# Nanobody mutations at an interface with Epilithonimonas lactate dehydrogenase

Target, lactate dehydrogenase from Epilithonimonas: MKVIIYNISQDTKKSLALLNRKKHKITIITDPLKDNNMHFSDEKDAVICDETSISPSIVGKLNSFGVKYLILRSMKQLPLQLANSEYHGLKCSKIEIDDSGSEAFQMIKILDAWQAESMT

Starting nanobody (VHH), numbered sequentially along the chain: EVQLVESGGGLVQAGGSLRLSCAASGFTISDNTMYWYRQAPGKEREWVAAIRPSGSTYYADSVKGRFTISRDNSKNTVYLQMNSLKPEDTAVYYCNVLIQLDYIDTKLYWGQGTQVTVSS

The two are predicted to dock like this:
């Protein structure tokens, strides 16, 4: 899949490079997702960003860009009302930000599962 | 080496028109989405327009119907035709491109900008 990821650490980027093994084409933007950089999501399949970056306006624009999948990074475990649900036409999953660096593994696992589902 | 050079800025009265150019070197513009941004004094950079590799275009709401992005692939040059200019369009205009260098390695390139000043 074509994936864009906003606001991740260099350690997470290094882990993604190892775990991804050239499966997904991953674009990394060092800044948080916001109105002035969201257009880089155009023609991407999946967006990964901080939960605090999402608004109804931003989701609508992501949909118009052809984005189908959304992974939200959260500092807190919140009720999974967005987990395994569609949010304005996007398939959405949430991951917890972890000090162990397990984020990269969870991202790849979710992306692989979605890619496998889309091939059926 | 990737370079982007904007030109065609200047002083124009409200209701007037200008055409900006972005001469690109070091990459092929038709292989990448090309963007125009602007930055007014004291404000963040604002996305304005984009042209996809396919040739399809999209615009920020504030300029839709007034601005047209286009390209000449033989000259490796992107254009912004600005009509019905308003004082609010006064800004430095930048072209930019996000280039995917590897499965995870991407780089964002900016031009130096060209000043557009719209007088009332």
């Amino acid at each position: 899949m074509k994936v864009i990821i906003y606001n991740i650490s260099q350690d997470t980027k290094k882990s993604l490079a190892l775990l991804n093994r050239k499966k997904h084409k991953i674009t990394i933007i060092t800044d948080p997702l916001k109105d002035n950089n969201m257009h880089f999501s155009d023609e991407k399949d999946a967006v990964i960003c901080d939960e605090t970056s999402i608004s109804p306006s931003i989701v609508g624009k992501l949909n118009s860009f052809g984005v189908k999948y959304l992974i939200l990074r959260s500092m807190k475990q919140l009720p999974l009302q967005l987990a395994n649900s569609e949010y304005h036409g996007l398939k959405c999953s949430k991951i917890e930000i972890d000090d162990s660096g397990s984020e990269a593994f969870q991202m790849i696992k979710i992306l692989d599962a979605w890619q496998a589902e889309s091939m059926t | 080496e990737v370079q982007l050079v904007e030109s065609g800025g200047g002083l124009v009265q409200a209701g007037g028109s200008l055409r900006l150019s972005c001469a690109a070197s070091g990459f092929t513009i038709s292989d990448n989405t090309m963007y125009w941004y602007r930055q007014a004094p004291g404000k963040e950079r604002e996305w304005v327009a984009a042209i996809r590799p396919s040739g399809s275009t999209y615009y920020a709401d504030s300029v839709k119907g007034r601005f047209t992005i286009s390209r000449d692939n033989s000259k490796n040059t992107v254009y912004l035709q600005m009509n019905s200019l308003k004082p609010e369009d006064t800004a430095v205009y930048y072209c930019n491109v996000l280039i995917q260098l590897d499965y995870i390695d991407t780089k964002l390139y900016w031009g130096q900008g060209t000043q557009v000043t719209v007088s009332s």

All structures and outcomes here are computational, so each verdict rests on prediction rather than measurement.

## The target strand and nearby loops

Variant 1 combines p.Tyr35Asp in CDR1, p.Arg52Gln in CDR2 and p.Tyr103Ser in CDR3, and ranks far lower than the starting design. Originally, binder Tyr35 rests against target His39 and Phe40, binder Arg52 forms a salt bridge with target Asp42, and binder Tyr103 lies along target Lys22 and Lys25. The variant has no reliable modelled placement. Losing two aromatic rings and a charge pair is a plausible cause, though their effects cannot be separated.

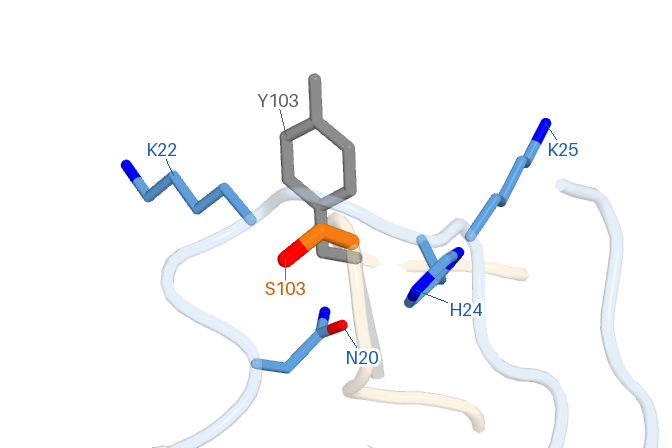
The p.Tyr103Ser site, with the old side chain in gray, the new one in orange, and target Asn20, Lys22, His24 and Lys25 in blue. In every panel, a dashed line is a polar contact in that particular model; the text goes by what most predictions agree on, which may be fewer bonds.

Variant 2, with p.Asp31Arg in CDR1 and p.Thr106Pro in CDR3, has lower predicted affinity than the start. Binder position 31 makes no lasting target contact in either form, and proline at 106 touches target Thr27 as threonine does. The contacts therefore do not explain the decline, although proline's constrained backbone may fit poorly beside the target strand.

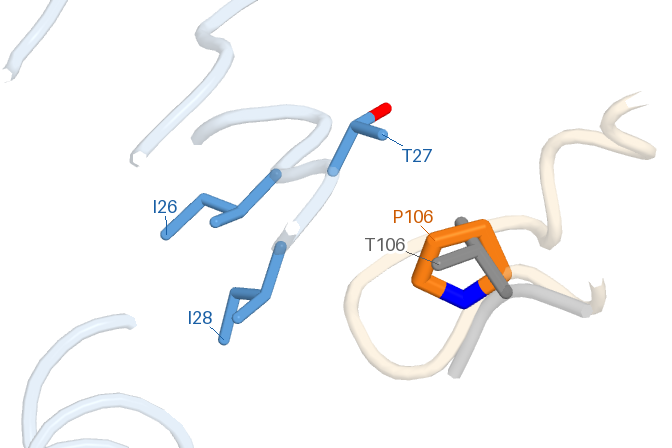
The p.Thr106Pro site beside target Ile26, Thr27 and Ile28.

Variant 3 carries p.Asn32Tyr, p.Arg52Lys and p.Thr106Ile, and is predicted to destabilize the complex greatly. In the starting binder, Asn32 of CDR1 has no steady partner, Arg52 meets the target's acidic loop at Asp42 and Glu43, and Thr106 touches target Thr27. No dependable arrangement emerges for the variant, so retaining a positive charge at 52 is not enough in this combination.

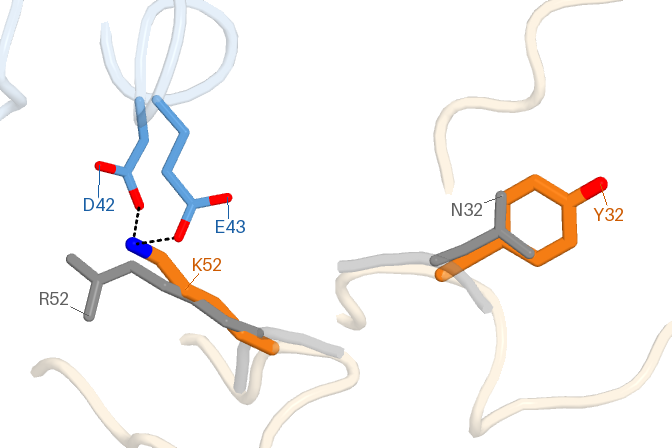
Mutations p.Arg52Lys and p.Asn32Tyr, shown with target Asp42 and Glu43.

Variant 4 introduces p.Tyr35Asn, p.Arg52Glu and p.Tyr103His, a set computed to be highly unfavorable. Its position on the target is uncertain. Binder Glu52 would be expected to repel target Asp42 and Glu43, while binder Asn35 offers less surface than tyrosine to target His39 and Phe40. The starting design remains the current lead.

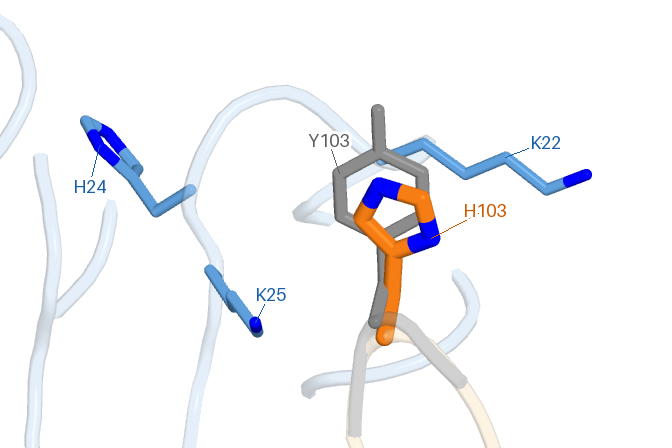
The p.Tyr103His site with target Lys22, His24 and Lys25.

Variant 5 pairs p.Tyr103Trp with p.Thr106Ser and ranks higher, becoming the current lead. Binder Trp103 keeps the backbone hydrogen bond to target Ile26 and the contacts with Lys22 and Lys25, and its larger ring also reaches target His24. Binder Ser106 still touches target Thr27 and adds a hydrogen bond to the backbone of Ile28. Either gain could contribute. Elsewhere, binder Tyr37 and Asn96 gain contact with target Phe40, and hydrogen bonding to target His39 shifts from binder Tyr37 and Tyr58 to Tyr35.

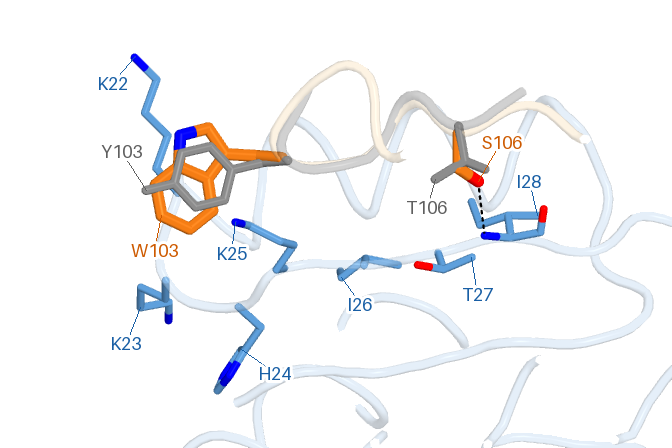
Mutations p.Tyr103Trp and p.Thr106Ser along target Lys22 through Ile28.

Variant 6 adds p.Asp105Asn and p.Ser106Arg in CDR3 and is expected to be a much weaker binder than the current lead. Neutralizing binder Asp105 removes the charge that pairs with target Lys13, and a long cation replaces the small serine that bonds to the backbone of target Ile28. The variant cannot be placed reliably, but crowding or repulsion near this lysine-rich surface may be responsible.

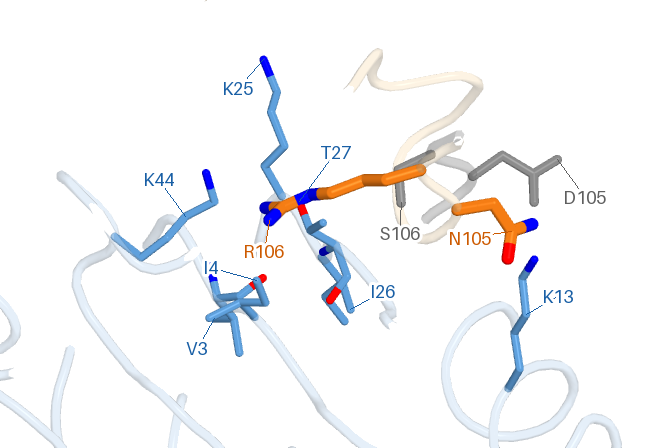
Mutations p.Ser106Arg and p.Asp105Asn laid onto the earlier design's pose, with target residues including Lys13, Lys25, Ile26 and Thr27.

## The helix patch and the acidic loop

Variant 7, with p.Tyr58Phe in CDR2 and p.Ile104Met in CDR3, ranks about level with the current lead and is not carried forward. Binder Phe58 lies against target Asp42 as tyrosine does, suggesting that the hydroxyl is dispensable. Binder Met104 still covers the hydrophobic patch formed by target helix residues Leu16 and Ala17 and strand residue Ile26. It loses contact with target Lys13 and Ile28, and binder Asp105 loses its salt bridge, without an evident net cost.

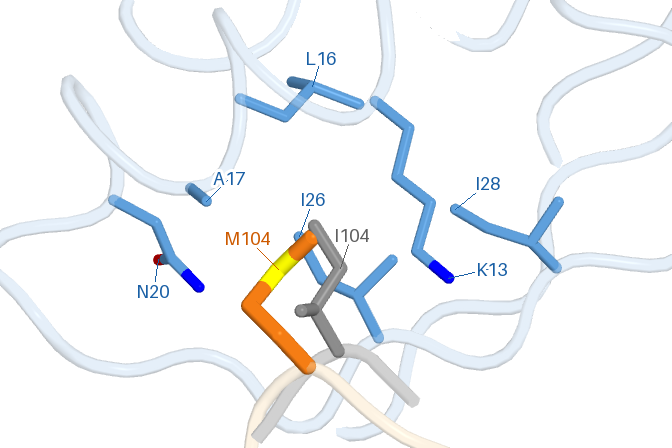
The p.Ile104Met site among target Lys13, Leu16, Ala17, Asn20, Ile26 and Ile28.

Variant 8 makes three CDR3 mutations, p.Trp103Tyr, p.Ile104Val and p.Lys107Arg, and predicted affinity is essentially unchanged. Binder Tyr103 gives up target His24 but keeps the backbone bond to Ile26. Binder Val104 holds the hydrophobic patch, exchanging target Lys13 and Ile28 for Asn20, while neither residue at 107 engages the target steadily. Conservative replacements appear tolerated here, and variant 5 stays the current lead.

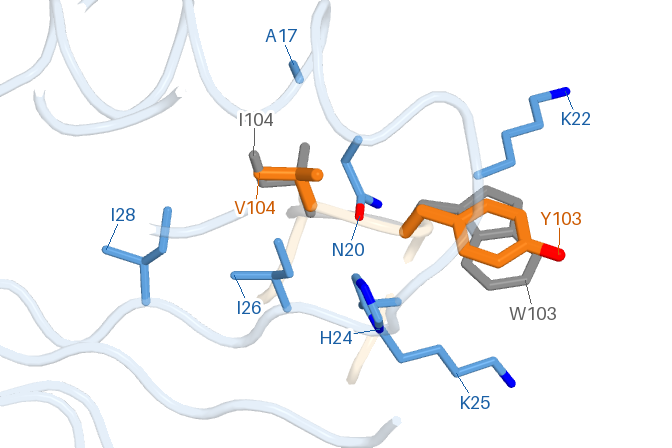
Mutations p.Ile104Val and p.Trp103Tyr near target Ala17, Asn20, Lys22, His24, Lys25 and Ile26.

Variant 9 brings together p.Tyr35Trp, p.Arg52Phe and p.Asp105Tyr and ranks far lower. It removes the binder charges that pair with target Asp42 and Lys13 and enlarges the ring facing target His39 and Phe40. No trustworthy complex is obtained. Since variant 7 tolerates losing the Lys13 salt bridge, that loss alone seems an unlikely explanation.

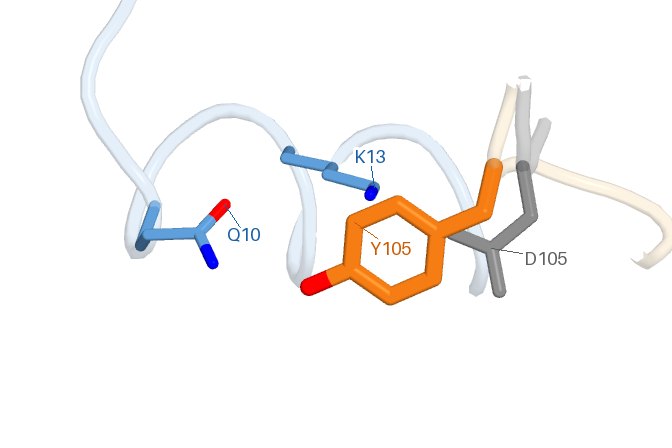
Mutation p.Asp105Tyr superimposed on the earlier design's pose, with target Gln10 and Lys13.

In variant 10, p.Tyr58Lys and p.Ile104Lys are predicted to destabilize the complex severely. Binder Lys58 leaves target Asp42 and bonds to the backbone of Ser64 instead. Binder Lys104 only grazes target Lys13, Ala17 and Ile26, and the neighboring binder Trp103 shifts from target Lys22 and His24 to Asn20 and Lys23. A charged side chain probably suits the hydrophobic patch poorly, although losing the ring at 58 may also matter.

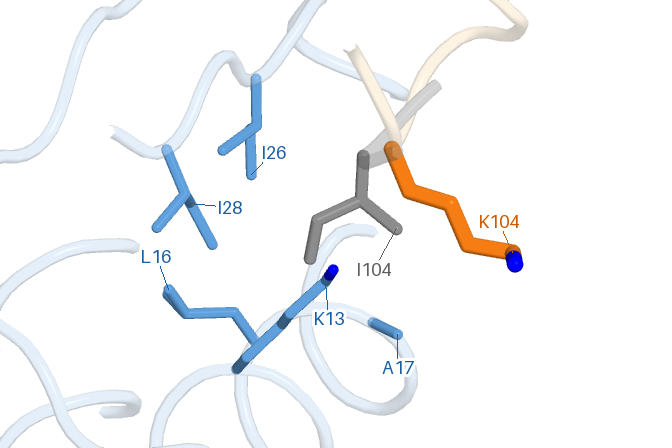
The p.Ile104Lys site with target Lys13, Leu16, Ala17, Ile26 and Ile28.

Variant 11 changes CDR3 through p.Leu98Pro, p.Ile104Val and p.Ser106His, and its predicted affinity is much lower. In the current lead, binder Leu98 spans target Thr27, Ile29 and Phe40, whereas the variant's contacts cannot be assigned. Valine at 104 is tolerated in variant 8, so the likelier causes are proline distorting the loop or histidine fitting poorly against the target strand.

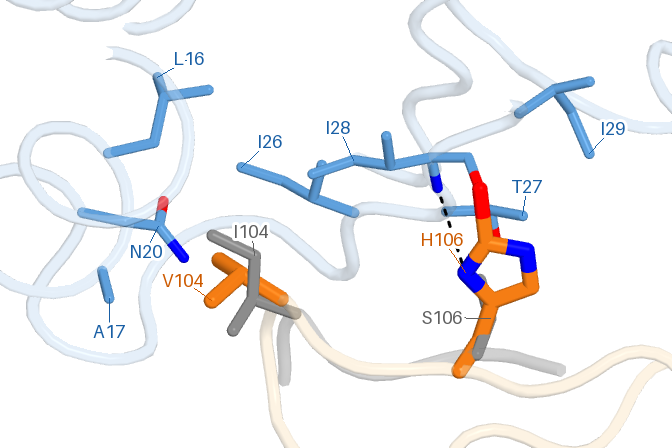
Mutations p.Ile104Val and p.Ser106His with target Leu16, Ala17, Asn20 and Ile26 through Ile29.

Variant 12 consists of p.Arg52Lys and p.Trp103Tyr and is computed to be strongly unfavorable. Binder Lys52 forms salt bridges with target Asp42 and Glu43, but neither it nor binder Tyr58 now packs against Asp42. Binder Tyr103 makes the same contacts as in variant 8, where it is tolerated, which points to position 52. Arginine's flat guanidinium group may provide a fit that charge alone cannot reproduce.

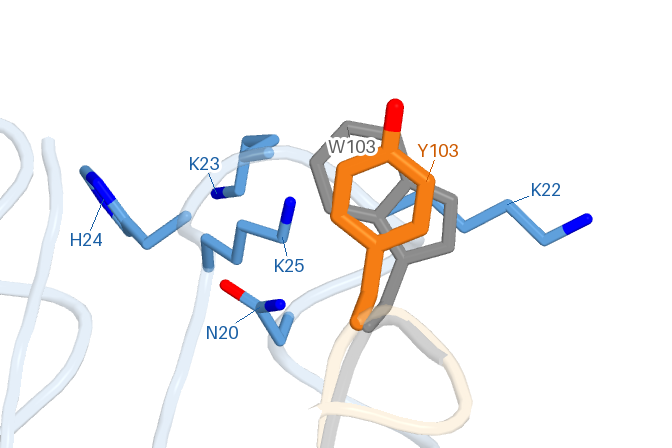
The p.Trp103Tyr site beside target Asn20 and Lys22 through Lys25.

Variant 13 carries p.Ile104Val, p.Ser106Asn and p.Leu108Met in CDR3 and is expected to be a stronger binder, replacing variant 5 as the current lead. Binder Val104 covers target Leu16, Ala17, Asn20 and Ile26. Binder Asn106 preserves the Thr27 contact and the hydrogen bond to the backbone of target Ile28, and now also packs against Ile28. Binder Met108 touches target Phe40 as leucine does, while binder Tyr37 and Tyr58 take back hydrogen bonding to target His39 from Tyr35. Asparagine's extra reach may help, but its contribution is not isolated.

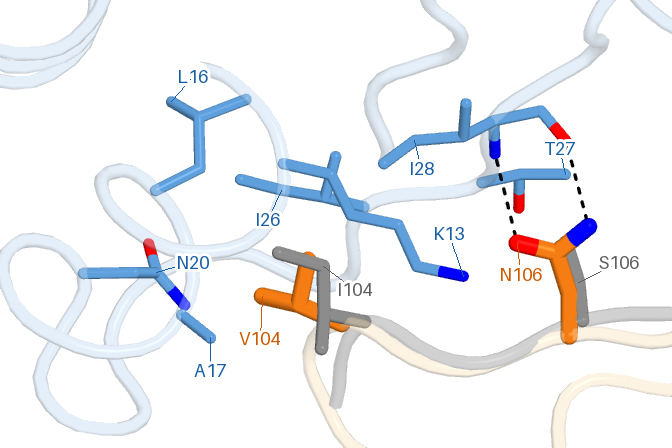
Mutations p.Ile104Val and p.Ser106Asn with target Lys13, Leu16, Ala17, Asn20 and Ile26 through Ile28.

## Around target His39, Phe40 and Thr27

Variant 14 applies p.Tyr58Gly, p.Val104Pro and p.Asn106Trp, and ranks far below the current lead. Glycine removes the binder side chain that meets target His39, Asp42 and Phe65. Proline constrains the backbone at the hydrophobic patch, and tryptophan puts a bulky ring where asparagine bonds to the target strand. With no credible geometry for the variant, any of these could account for the decline.

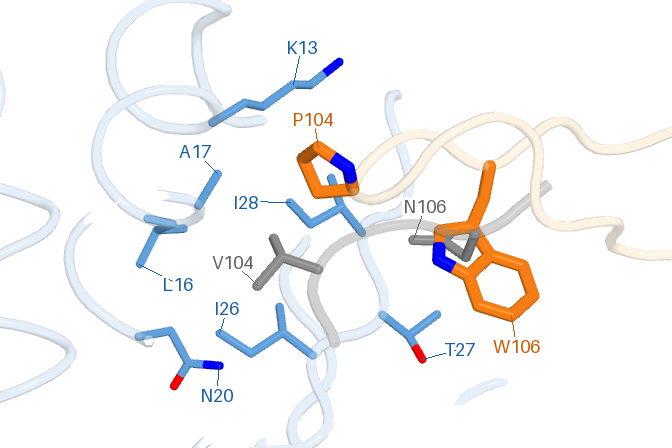
Mutations p.Val104Pro and p.Asn106Trp shown with target Lys13, Leu16, Ala17, Asn20 and Ile26 through Ile28.

Variant 15 combines p.Tyr58Phe and p.Leu98Ile, is predicted to stabilize the complex, and becomes the current lead. Binder Phe58 stays against target Asp42 but loses tyrosine's hydrogen bonds and its contact with target Phe65. Binder Ile98 keeps target Phe40 and releases Thr27 and Ile29. Binder Tyr37 leaves target His39, while binder Tyr35 bonds to the His39 backbone, and binder Arg52 and Asn96 settle against target Asp42 and Phe40, respectively. The mutated residues only lose contacts, so the benefit may arise from these neighboring adjustments.

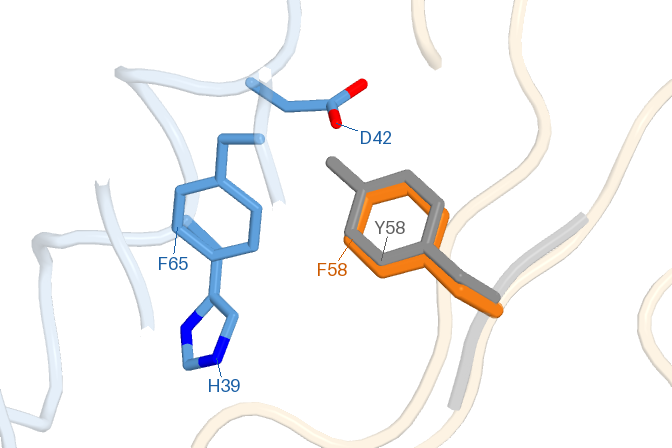
The p.Tyr58Phe site with target His39, Asp42 and Phe65.

With p.Pro53Asn in CDR2 and p.Gln100Leu in CDR3, variant 16 has much lower predicted affinity. Binder Gln100 hydrogen bonds to target Thr27 and the backbone of Ile26, whereas leucine can do neither and retains only the contact with target Lys25. Binder Pro53 merely brushes target Glu43, and asparagine there has no steady partner. The missing hydrogen bonds are the most apparent cause, though proline may also help shape CDR2.

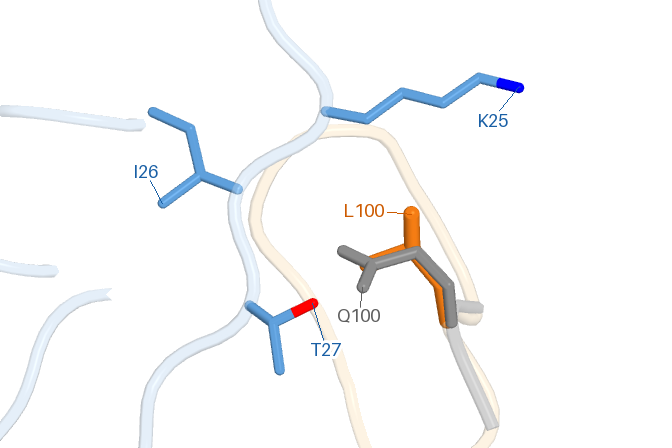
The p.Gln100Leu site facing target Lys25, Ile26 and Thr27.

Variant 17 pairs p.Ile99Val with p.Trp103Tyr in CDR3 and is computed to be about neutral, so the current lead stands. Neither side chain at binder position 99 makes a persistent target contact. Binder Tyr103 loses target His24 but retains Lys22, Lys23, Lys25 and the backbone bond to Ile26. As in variant 8, either aromatic ring seems adequate against these long lysine side chains.

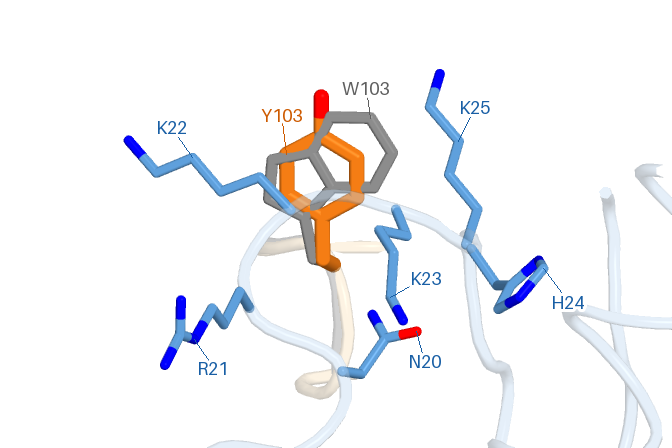
Mutation p.Trp103Tyr alongside target Asn20 through Lys25.

Variant 18, carrying p.Tyr35Met, p.Gln100Val and p.Trp103Asp, is expected to be a far weaker binder. Binder Met35 still touches target His39 and Phe40 but loses the bond to the His39 backbone, and binder Val100 disengages from the target strand. Binder Asp103 keeps the backbone bond to target Ile26 and gains hydrogen bonds to Asn20 and the Lys22 backbone, yet gives up packing on Lys23, His24 and Lys25. The new polar contacts, including a salt bridge from binder Asp102 to target Lys22, apparently cannot offset the combined losses.

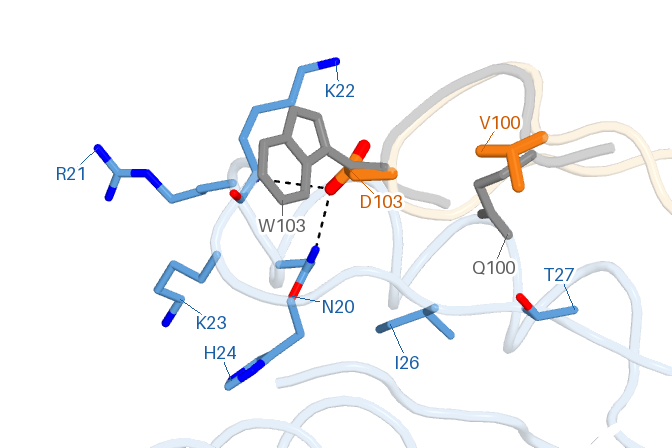
Mutations p.Trp103Asp and p.Gln100Val with target Asn20 through His24, Ile26 and Thr27.

Variant 19 introduces p.Tyr35Ile in CDR1 and p.Asn96Asp in CDR3, and ranks far lower than the current lead. Both original binder residues lie against target Phe40, and Tyr35 also bonds to the backbone of target His39. The variant's placement is unresolved. Isoleucine lacks both ring and hydroxyl, and aspartate would bring a charge beside a nonpolar surface, so either mutation could be costly.

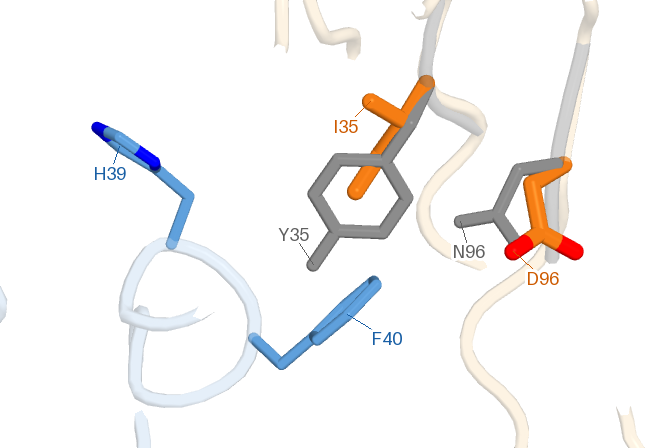
Mutations p.Tyr35Ile and p.Asn96Asp overlaid on the earlier design's pose, with target His39 and Phe40.

## The interface as a whole

Variant 15 is the best design overall, ranking far higher than the start with a confidently predicted interface. Relative to the starting nanobody, it carries p.Tyr58Phe, p.Leu98Ile, p.Tyr103Trp, p.Ile104Val, p.Thr106Asn and p.Leu108Met.

Final design: EVQLVESGGGLVQAGGSLRLSCAASGFTISDNTMYWYRQAPGKEREWVAAIRPSGSTFYADSVKGRFTISRDNSKNTVYLQMNSLKPEDTAVYYCNVIIQLDWVDNKMYWGQGTQVTVSS

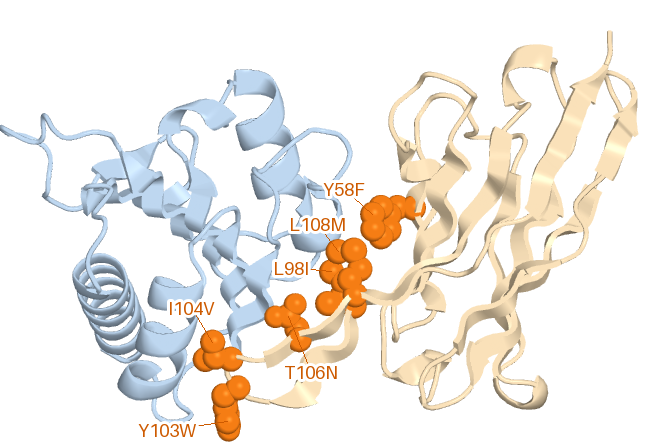
The whole final complex, with the target in pale blue, the binder in pale orange and the side chains that differ from the start as orange spheres.

Because every variant combines mutations, preferences at single positions are inferences. Along the target strand, the predictions favor a CDR3 that hydrogen bonds to the backbone: glutamine at binder position 100 for target Ile26 and the adjacent Thr27, and a compact polar residue at 106, asparagine or serine, for target Ile28. Between them, binder position 103 suits tryptophan or tyrosine against the target lysines, and 104 suits valine, isoleucine or methionine on the hydrophobic patch.

Around target His39 and Phe40, the predictions favor keeping binder Tyr35, with uncharged Asn96 and nonpolar residues at 98 and 108. Binder framework residues Tyr37, Glu44, Arg45 and Trp47 also meet this region or nearby target Asn36, but remain untested. At target Asp42 and Glu43, the preferred binder pair is arginine at 52 and an aromatic ring at 58, which needs no hydroxyl.

The predictions disfavor combinations that replace binder Tyr35, Arg52 or Gln100, even when lysine stands in for arginine. They also disfavor those that put a charge at 96 or 104, a large side chain at 106, or proline at 98, 104 or 106.